User: The target is a histidine phosphatase family protein from Alteromonadaceae.

Target sequence: MLKTLLTLLLLSLTQPLWAAEYNLYLLRHAEKQDDGSKDPSLTDDGRQQGLRLARLLQHGDIQRIYSTDYRRTRETVAALSELTGIDVQVYDPSDLNTFARALQQRGENAVIVGHSNTTPQLIGILGGEAKAMSESDYGDLYQLQIHQSNVITVHLSL

Starting minibinder: QDQQQFQQLLEELRRARATAESMEQLVDLVEQNGGEEMVRQIRAISSDAADLVELMLARRRRQRQQ

Computed backbone of the complex, before any changes:
Amino acid sequence: MLKTLLTLLLLSLTQPLWAAEYNLYLLRHAEKQDDGSKDPSLTDDGRQQGLRLARLLQHGDIQRIYSTDYRRTRETVAALSELTGIDVQVYDPSDLNTFARALQQRGENAVIVGHSNTTPQLIGILGGEAKAMSESDYGDLYQLQIHQSNVITVHLSL
Amino acid sequence: QDQQQFQQLLEELRRARATAESMEQLVDLVEQNGGEEMVRQIRAISSDAADLVELMLARRRRQRQQ
């Protein structure tokens, strides 16, 4: 009896020391065309980046997909939206504090696509860490693993 | 004076060091100076930043209508 209880206790101690309650995945939109349009679409390479995002996250228990209201951001998550069946919700990138509070209050696994100047700011507000993004930086995906007030940042490449 | 501040903010943007406060200051300058040329200069550095400036200006106009 004592050995059986000790064995069960030892098995319970093999659980991970850290387990996220939810994950937020943040990225700048994929490569856009430079065609003079005010609201350009993605390049073929940008569309492939969106496909890689979808393949990476299709089994990630994603509950929400958020985008700003531009072609390049909506197109970046279009394949993920199709594969998961999750509709894309639009957010206002000019009020990141309000959006960050809403994300934290929901506590759901989510993907958030934004812009070179707003995505690093949003990551910081959420308690993560990101390098500054120049206009030529594409393919960085930040996973914030969140448990209560604790945040671990994982930097991925698409 | 405004032009000197604007050039400093463009340099911050060029170096990817612009903050939320830097963006508010850019919006202030564009609003005060009738800034189609200023928006064009911002866009030459970052289309994302120029789009944010235009969005923030639109938000300010909606708030004044209330």
């Amino acid at each position: 009896m004592l050995k059986t209880l000790l064995t069960l206790l030892l098995l319970s101690l093999t659980q991970p020391l850290w387990a996220a309650e939810y994950n937020l995945y943040l990225l700048r939109h994929a490569e856009k065309q430079d065609d003079g349009s005010k609201d350009p679409s993605l390049t073929d390479d940008g569309r492939q980046q969106g496909l890689r995002l979808a393949r990476l996250l299709q089994h990630g228990d994603i509950q929400r997909i958020y985008s700003t209201d531009y072609r390049r951001t909506r197109e970046t998550v279009a394949a993920l939206s199709e594969l998961t069946g999750i509709d894309v919700q639009v957010y206002d990138p000019s009020d990141l504090n309000t959006f960050a509070r809403a994300l934290q209050q929901r506590g759901e696994n989510a993907v958030i696509v934004g812009h070179s100047n707003t995505t690093p700011q949003l990551i910081g507000i959420l308690g993560g860490e990101a390098k500054a993004m120049s206009e030529s930086d594409y393919g960085d995906l930040y996973q914030l693993q969140i448990h209560q007030s604790n945040v671990i940042t994982v930097h991925l490449s698409l | 004076q405004d032009q000197q501040q604007f050039q400093q903010l463009l340099e911050e943007l060029r170096r990817a060091r612009a903050t939320a406060e830097s963006m508010e200051q850019l919006v202030d300058l564009v609003e005060q100076n009738g800034g189609e040329e200023m928006v064009r200069q911002i866009r030459a550095i970052s289309s994302d930043a120029a789009d944010l400036v235009e969005l923030m200006l639109a938000r300010r106009r909606r708030q004044r209508q209330q």

Reply: Every structure and binding effect discussed here comes from computed models of the complex, not from measurement.

User: In helix 4, the binder's Asp51 packs against the target's Tyr70 and forms a salt bridge with Arg72. Is the D51I variant worth synthesizing if my goal is tighter binding?

Reply: No, it is predicted to bind far worse, with no reliable docking position. Isoleucine could still offer packing, but it cannot pair with Arg72, so the lost charge probably matters. The starting design remains the baseline.

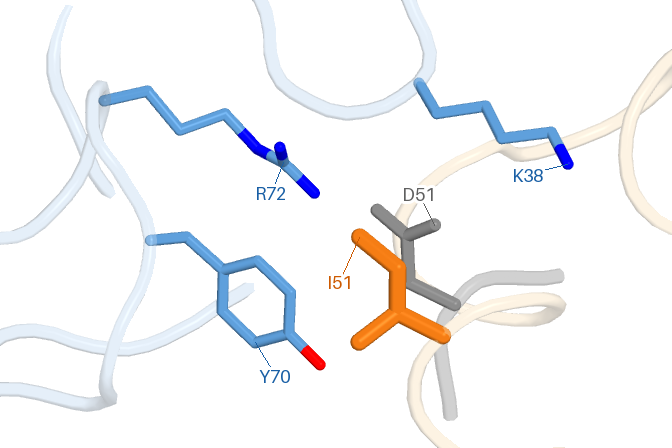
D51I near the target's Lys38, Tyr70 and Arg72, with the old side chain gray, the new one orange and target residues blue. Each close-up shows one of several predicted models, with close polar atoms joined by dashes; a bond that most other predictions lack is treated as absent in the text.

User: The binder's Ser46, in the loop before helix 4, hydrogen-bonds to the target's Glu135. Is binding enhanced by S46P?

Reply: No, predicted binding is greatly diminished, and the binder's placement becomes uncertain. Proline has neither a hydroxyl nor a backbone NH to donate a hydrogen bond, and it may also distort the loop.

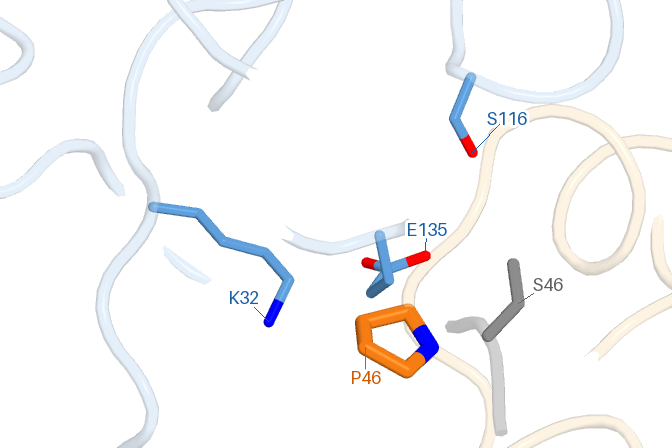
S46P overlaid on the baseline pose, near the target's Lys32, Ser116 and Glu135.

User: The binder's loop residue Ala18 grazes the target's Gln121, Val39 in helix 3 has no steady contact, and Leu52 in helix 4 packs against the target's Ser94. True or false: A18F+V39M+L52E makes it a weaker binder.

Reply: True, it is predicted to be much weaker, with no dependable pose. A charge at a packing position could be costly, but so could either bulkier side chain, and their effects cannot be separated.

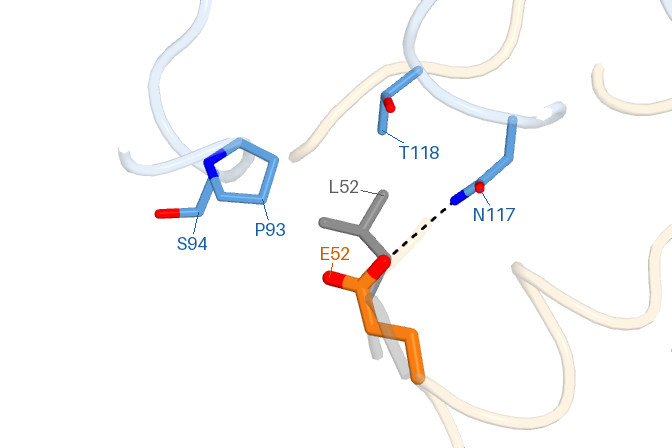
L52E near the target's Pro93, Ser94, Asn117 and Thr118.

User: In helix 4, the binder's Asp48 forms salt bridges with the target's Arg28 and Arg72 and hydrogen bonds with His29, His115 and Ser116. Leu52 rests on the target's Ser94, and Glu54 pairs with its Lys38. Could D48E+L52Q+E54I weaken the interaction?

Reply: Yes, the model predicts weaker binding. Glu48 keeps the histidines and Arg72 but loses Arg28 and Ser116, and Ile54 has no steady partner. Gln52 hydrogen-bonds to the target's Asn117, Gln121 and Pro93 backbone, while the binder's Ser47 and Asp51 lose their contacts. The longer glutamate may displace the helix, though no substitution is isolated here.

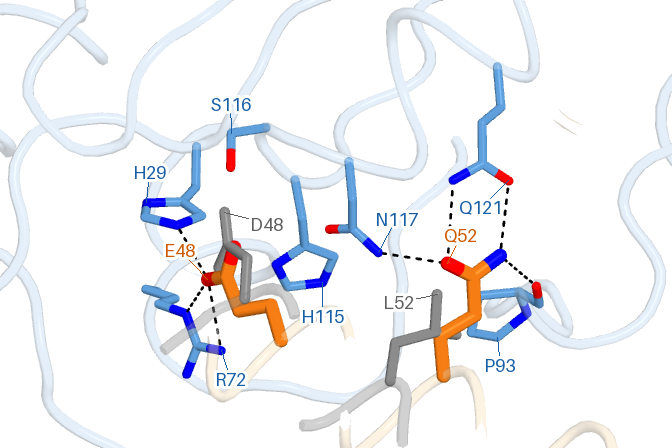
D48E and L52Q among the target's His29, Arg72, Pro93, His115, Asn117 and Gln121.

User: The binder's Ser47, at the start of helix 4, hydrogen-bonds to the target's Glu135. Is S47D worth synthesizing for tighter binding?

Reply: Yes, it is predicted to bind far better and becomes the baseline. Asp47 gives up Glu135 to pack against the target's Lys32 and form a salt bridge with it. That pairing probably outweighs repulsion from the target's nearby Asp34, and aspartate also tends to stabilize a helix's first turn.

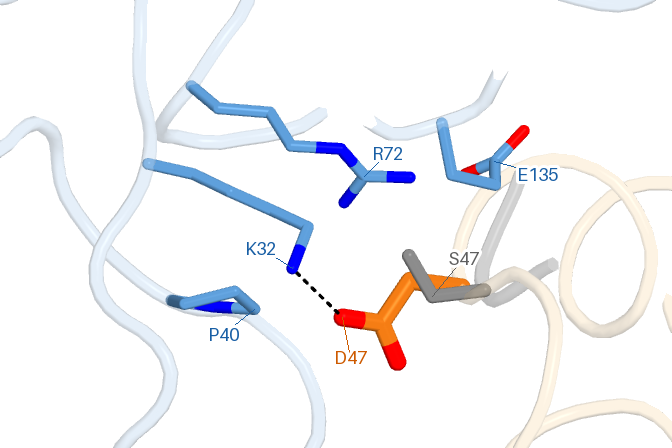
S47D near the target's Lys32, Pro40, Arg72 and Glu135.

User: Farther along helix 4, the binder's Arg59 hydrogen-bonds to the target's Ser94 and forms a salt bridge with Asp95. Does R59L enhance binding?

Reply: No, modelled binding falls sharply and no convincing complex forms. Leucine can make neither polar interaction, which suggests that this acidic target loop needs a long, positive partner.

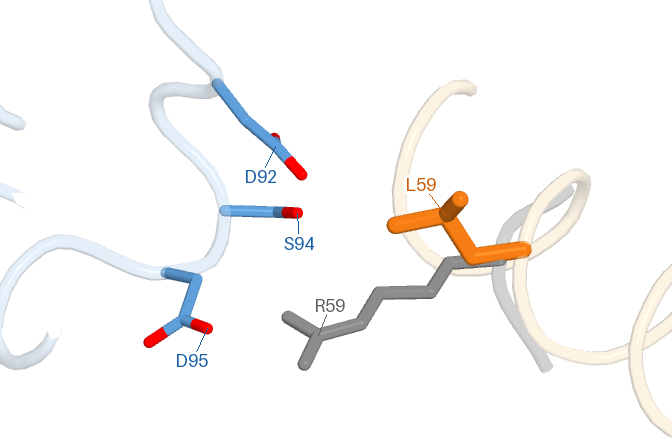
R59L overlaid on the baseline pose, beside the target's Asp92, Ser94 and Asp95.

User: The binder's Ser46 bonds to the target's Glu135, Asp47 pairs with Lys32, and Ala49 in helix 4 brushes Asn117. True or false: S46G+D47E+A49I weakens binding.

Reply: True, it is expected to be far weaker, and its docking is unreliable. Glycine removes the hydroxyl, glutamate moves the charge outward, and isoleucine adds branched bulk. Any of these could contribute.

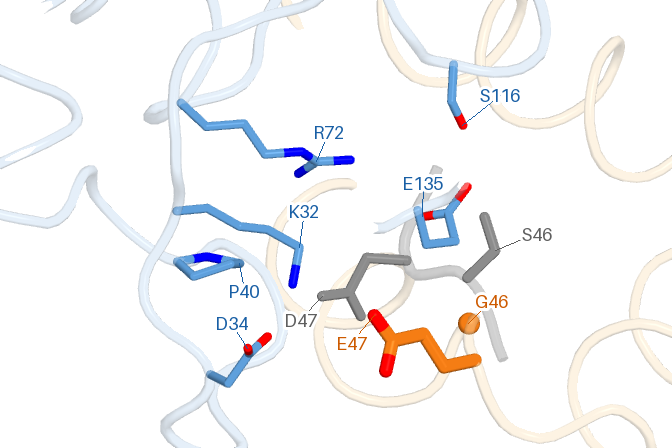
D47E and S46G overlaid on the baseline pose, near the target's Lys32, Asp34 and Glu135.

User: The binder's Ser46 both packs against the target's Glu135 and hydrogen-bonds to it. Could S46A alone weaken the interaction?

Reply: Yes, the predicted weakening is large, again without a trustworthy pose. Alanine removes only the hydroxyl, and the proline and glycine variants lack it too. It probably secures Glu135 and may also cap helix 4.

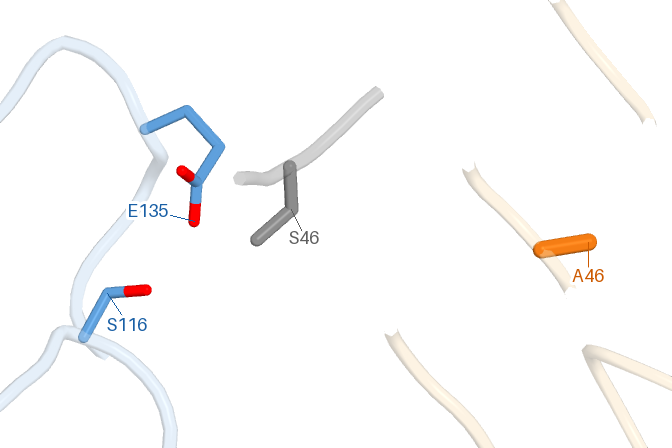
S46A overlaid on the baseline pose, beside the target's Ser116 and Glu135.

User: The binder's Asp48 sits among the target's Arg28, His29, Arg72, His115 and Ser116. Is D48T worth making for tighter binding?

Reply: No, it is predicted to bind far worse and finds no clear position on the target. Threonine can hydrogen-bond but is neutral. This arginine- and histidine-lined pocket resembles a phosphate-binding site and probably needs an anion.

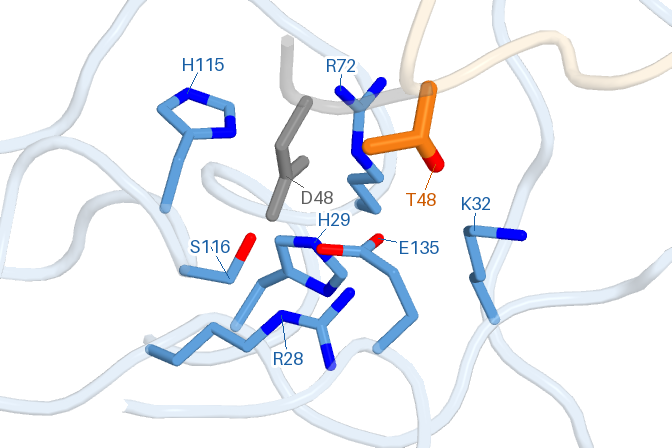
D48T overlaid on the baseline pose, among the target's Arg28, His29, Arg72, His115 and Ser116.

User: The binder's Ile45, ending helix 3, lightly touches the target's Glu135. Asp47 pairs with the target's Lys32, and Leu52 packs against Ser94 and Thr118. Is binding enhanced by I45R+D47S+L52A?

Reply: No, it is greatly diminished in the prediction, with no settled pose. Restoring Ser47 undoes the earlier gain, but the starting design docks with that serine, so the other substitutions probably add to the damage.

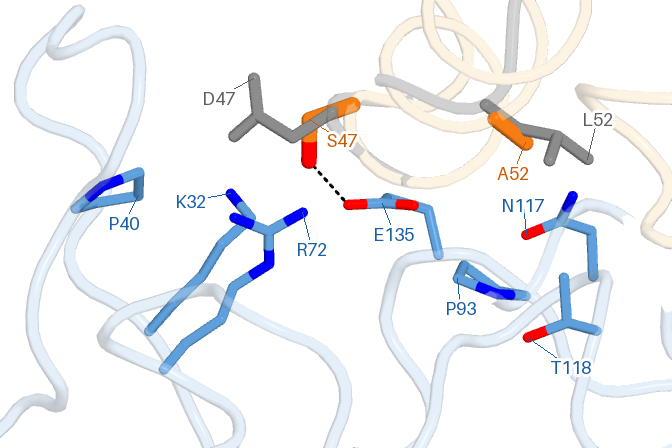
D47S and L52A near the target's Lys32, Arg72, Pro93 and Thr118.

User: The binder's Asp48 fills the target's basic pocket, Ala49 skims Asn117, and Leu52 lies against Ser94 and Thr118. True or false: D48T+A49L+L52N weakens binding.

Reply: True, computed binding is much weaker and the placement is uncertain. D48T does this alone, so the variant says little about the other substitutions, except that they do not rescue it.

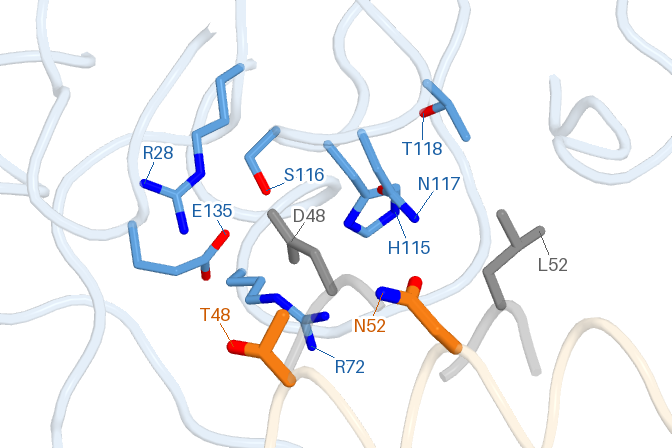
D48T and L52N overlaid on the baseline pose, near the target's Arg28, Arg72, His115 and Thr118.

User: Could L52A alone, shortening the binder side chain that packs against the target's Ser94 and Thr118, weaken the interaction?

Reply: Yes, it is predicted to weaken it, though the binder still docks. Ala52 only grazes the target's Asn117. Leucine probably fills space that a methyl group leaves empty.

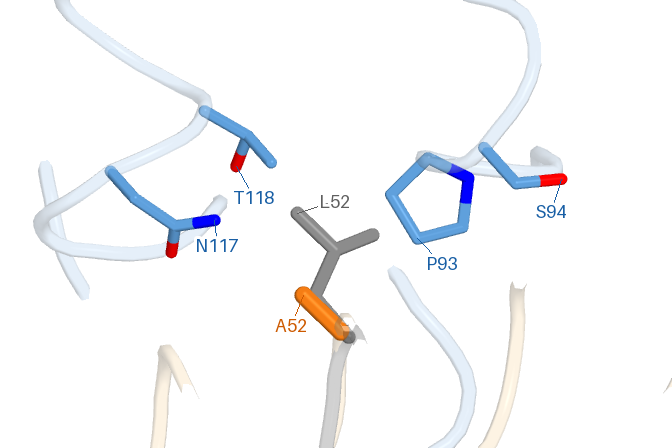
L52A near the target's Pro93, Ser94, Asn117 and Thr118.

User: The binder's Ile45 makes only glancing contact with the target's Glu135. Is I45S worth synthesizing for tighter binding?

Reply: No, it is expected to bind worse. Ser45 touches Glu135 just as lightly, so the contacts do not explain the loss. Isoleucine may support the binder's own fold beside the loop.

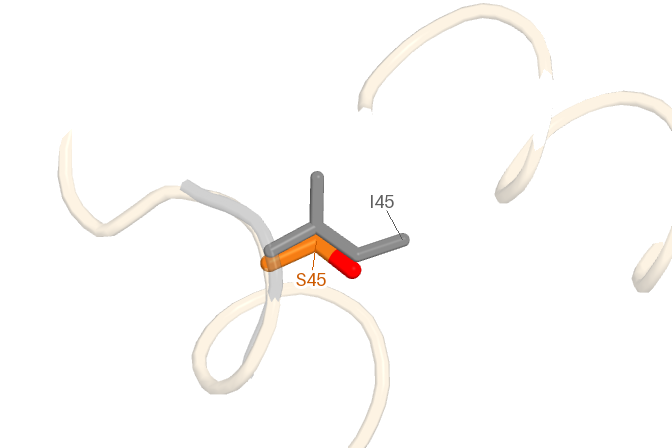
I45S, with no target residue close enough to be drawn.

User: In helix 4, the binder's Leu55 packs against the target's Pro93 and Ser94. Does L55I enhance binding?

Reply: No, predicted binding is greatly diminished. Ile55 keeps Pro93 but trades Ser94 for the target's Tyr70. That shift hardly explains so large a loss, though branching next to the backbone may fit poorly here.

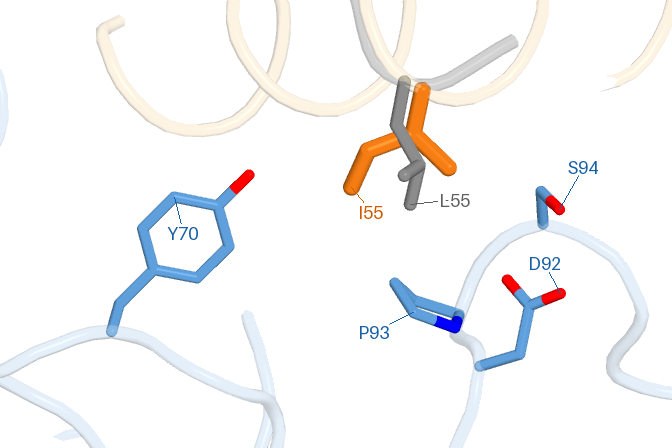
L55I beside the target's Tyr70, Asp92, Pro93 and Ser94.

User: The binder's Ala49 only just reaches the target's Asn117. True or false: A49H makes it a weaker binder.

Reply: False, it is predicted to be stronger and becomes the baseline. His49 packs against Asn117, and the backbone of the binder's Asp48 gains a hydrogen bond to that same residue. The flat, polar ring probably fills a gap beside the pocket.

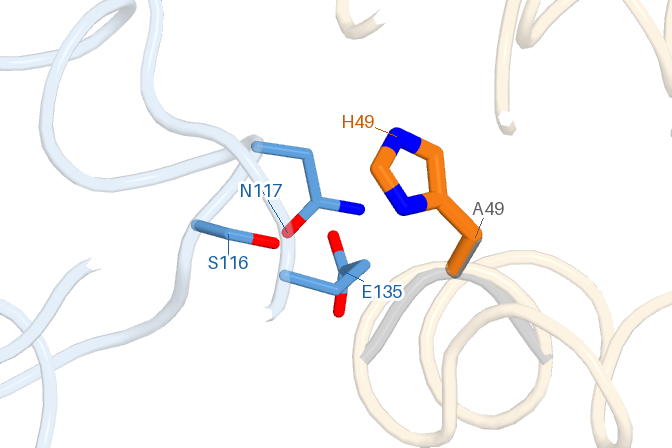
A49H near the target's Ser116, Asn117 and Glu135.

User: In the binder's loops, Ala16 packs against the target's Ser134 and Gly34 has no steady contact. Leu55 rests on the target's Pro93 and Ser94. Could A16N+G34A+L55A weaken the interaction?

Reply: Unlikely; predicted binding stays similar, and the baseline is unchanged. Asn16 keeps Ser134, Ala34 stays out of contact, and Ala55 only skims the target. The binder's Leu52 leaves Ser94 as Met56 packs against it, and its Arg62 gains a salt bridge to the target's Asp92. These shifts may balance out.

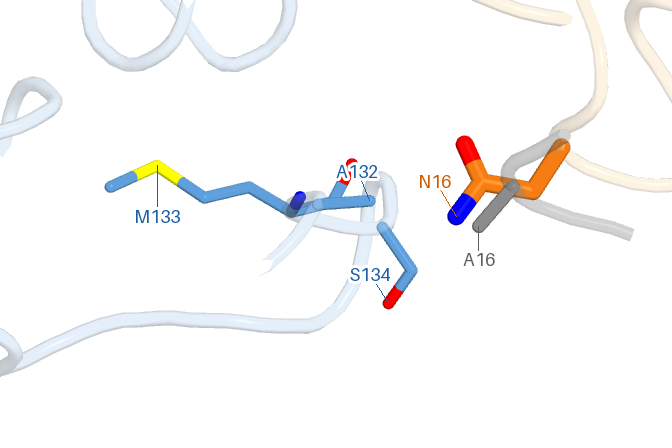
A16N beside the target's Ala132, Met133 and Ser134.

User: Is L55A alone, trimming the binder's contact with the target's Pro93 and Ser94, worth synthesizing for tighter binding?

Reply: Probably not; modelled binding looks unchanged, so it is not carried forward. Ala55 brushes the target's Tyr70, Pro93 and Ser94. The binder's Leu52 shifts from Ser94 toward Pro93 and Asn117, and His49 hydrogen-bonds to Asn117, while Arg59 loses its bond to the Ser94 backbone. Leucine's bulk seems dispensable, which suggests that isoleucine's problem is its shape.

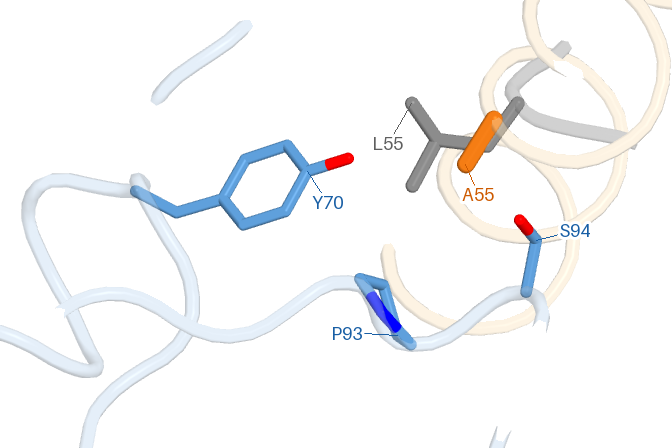
L55A near the target's Tyr70, Pro93 and Ser94.

User: The binder's Ile45 still only grazes the target's Glu135. Is binding enhanced by I45V?

Reply: No, the predicted loss is large, although Val45 makes the same faint contact. Both smaller replacements hurt, consistent with a role in the binder's internal packing, but the contacts do not explain why valine costs so much.

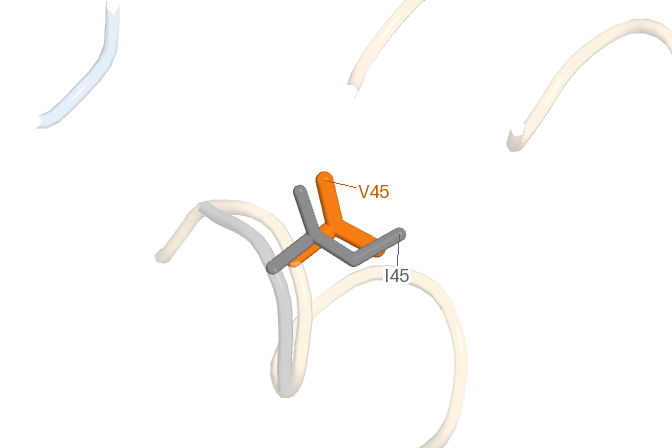
I45V, with no target residue near enough to be shown.

User: The binder's Gln8 and Leu13, in helix 1, have no steady target contacts, and Leu55 packs against the target's Pro93 and Ser94. True or false: Q8R+L13I+L55A weakens binding.

Reply: False, it is predicted to bind more strongly and becomes the baseline. Arg8 and Ile13 stay off the target, and Ala55 touches it lightly. The binder's Leu52, Met56 and Arg62 gain contacts with the target's Pro93, Ser94 and Asp92, respectively, and its Arg43 no longer crowds the target's like-charged Lys38. Similar shifts accompany A16N+G34A+L55A without a gain, so they are an incomplete explanation. Since L55A alone is neutral, one or both helix 1 substitutions probably help indirectly.

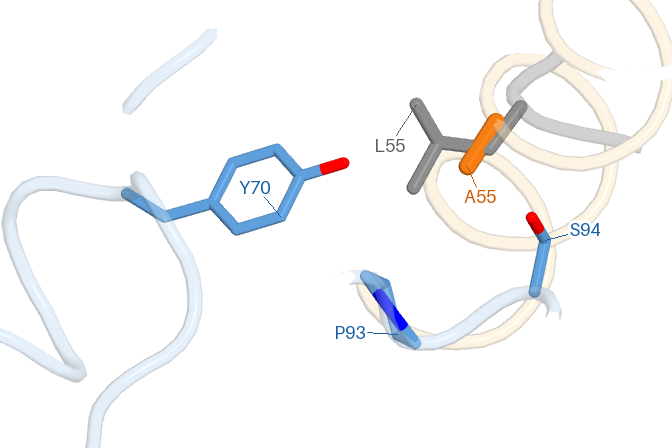
L55A beside the target's Tyr70, Pro93 and Ser94.

User: Which design is best overall?

Reply: The one carrying Q8R+L13I+S47D+A49H+L55A. It is predicted to bind far better than the starting design, with a confidently modelled interface.

Final sequence: QDQQQFQRLLEEIRRARATAESMEQLVDLVEQNGGEEMVRQIRAISDDHADLVEAMLARRRRQRQQ

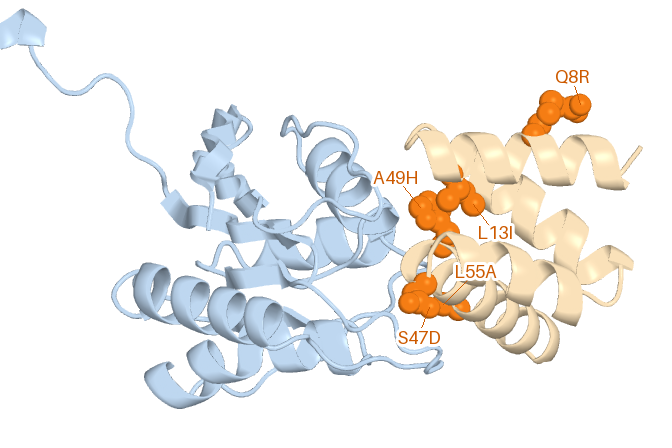
The final complex, with the target pale blue, the binder pale orange and side chains that differ from the start as orange spheres.

User: What does this target want from a binder?

Reply: The predictions favor an acidic start to helix 4. The binder's Asp48 reaches into the pocket formed by the target's Arg28, His29, Arg72, His115 and Ser116. Beside it, Asp47 pairs with the target's Lys32, and Asp51 with Arg72. Just before the helix, the binder's Ser46 supplies a hydroxyl for the target's Glu135.

Farther along, they favor histidine at binder position 49 against the target's Asn117, leucine at 52 against Pro93 and Thr118, and arginine at 59 for Asp95. The binder's Glu54 and Arg62 add salt bridges to the target's Lys38 and Asp92, though their individual value is untested.

They disfavor removing the charge at binder positions 48, 51 or 59, losing the hydroxyl at 46, or shrinking Leu52. Position 55 accepts leucine or alanine but not isoleucine, and Ile45 is best kept even though it scarcely meets the target.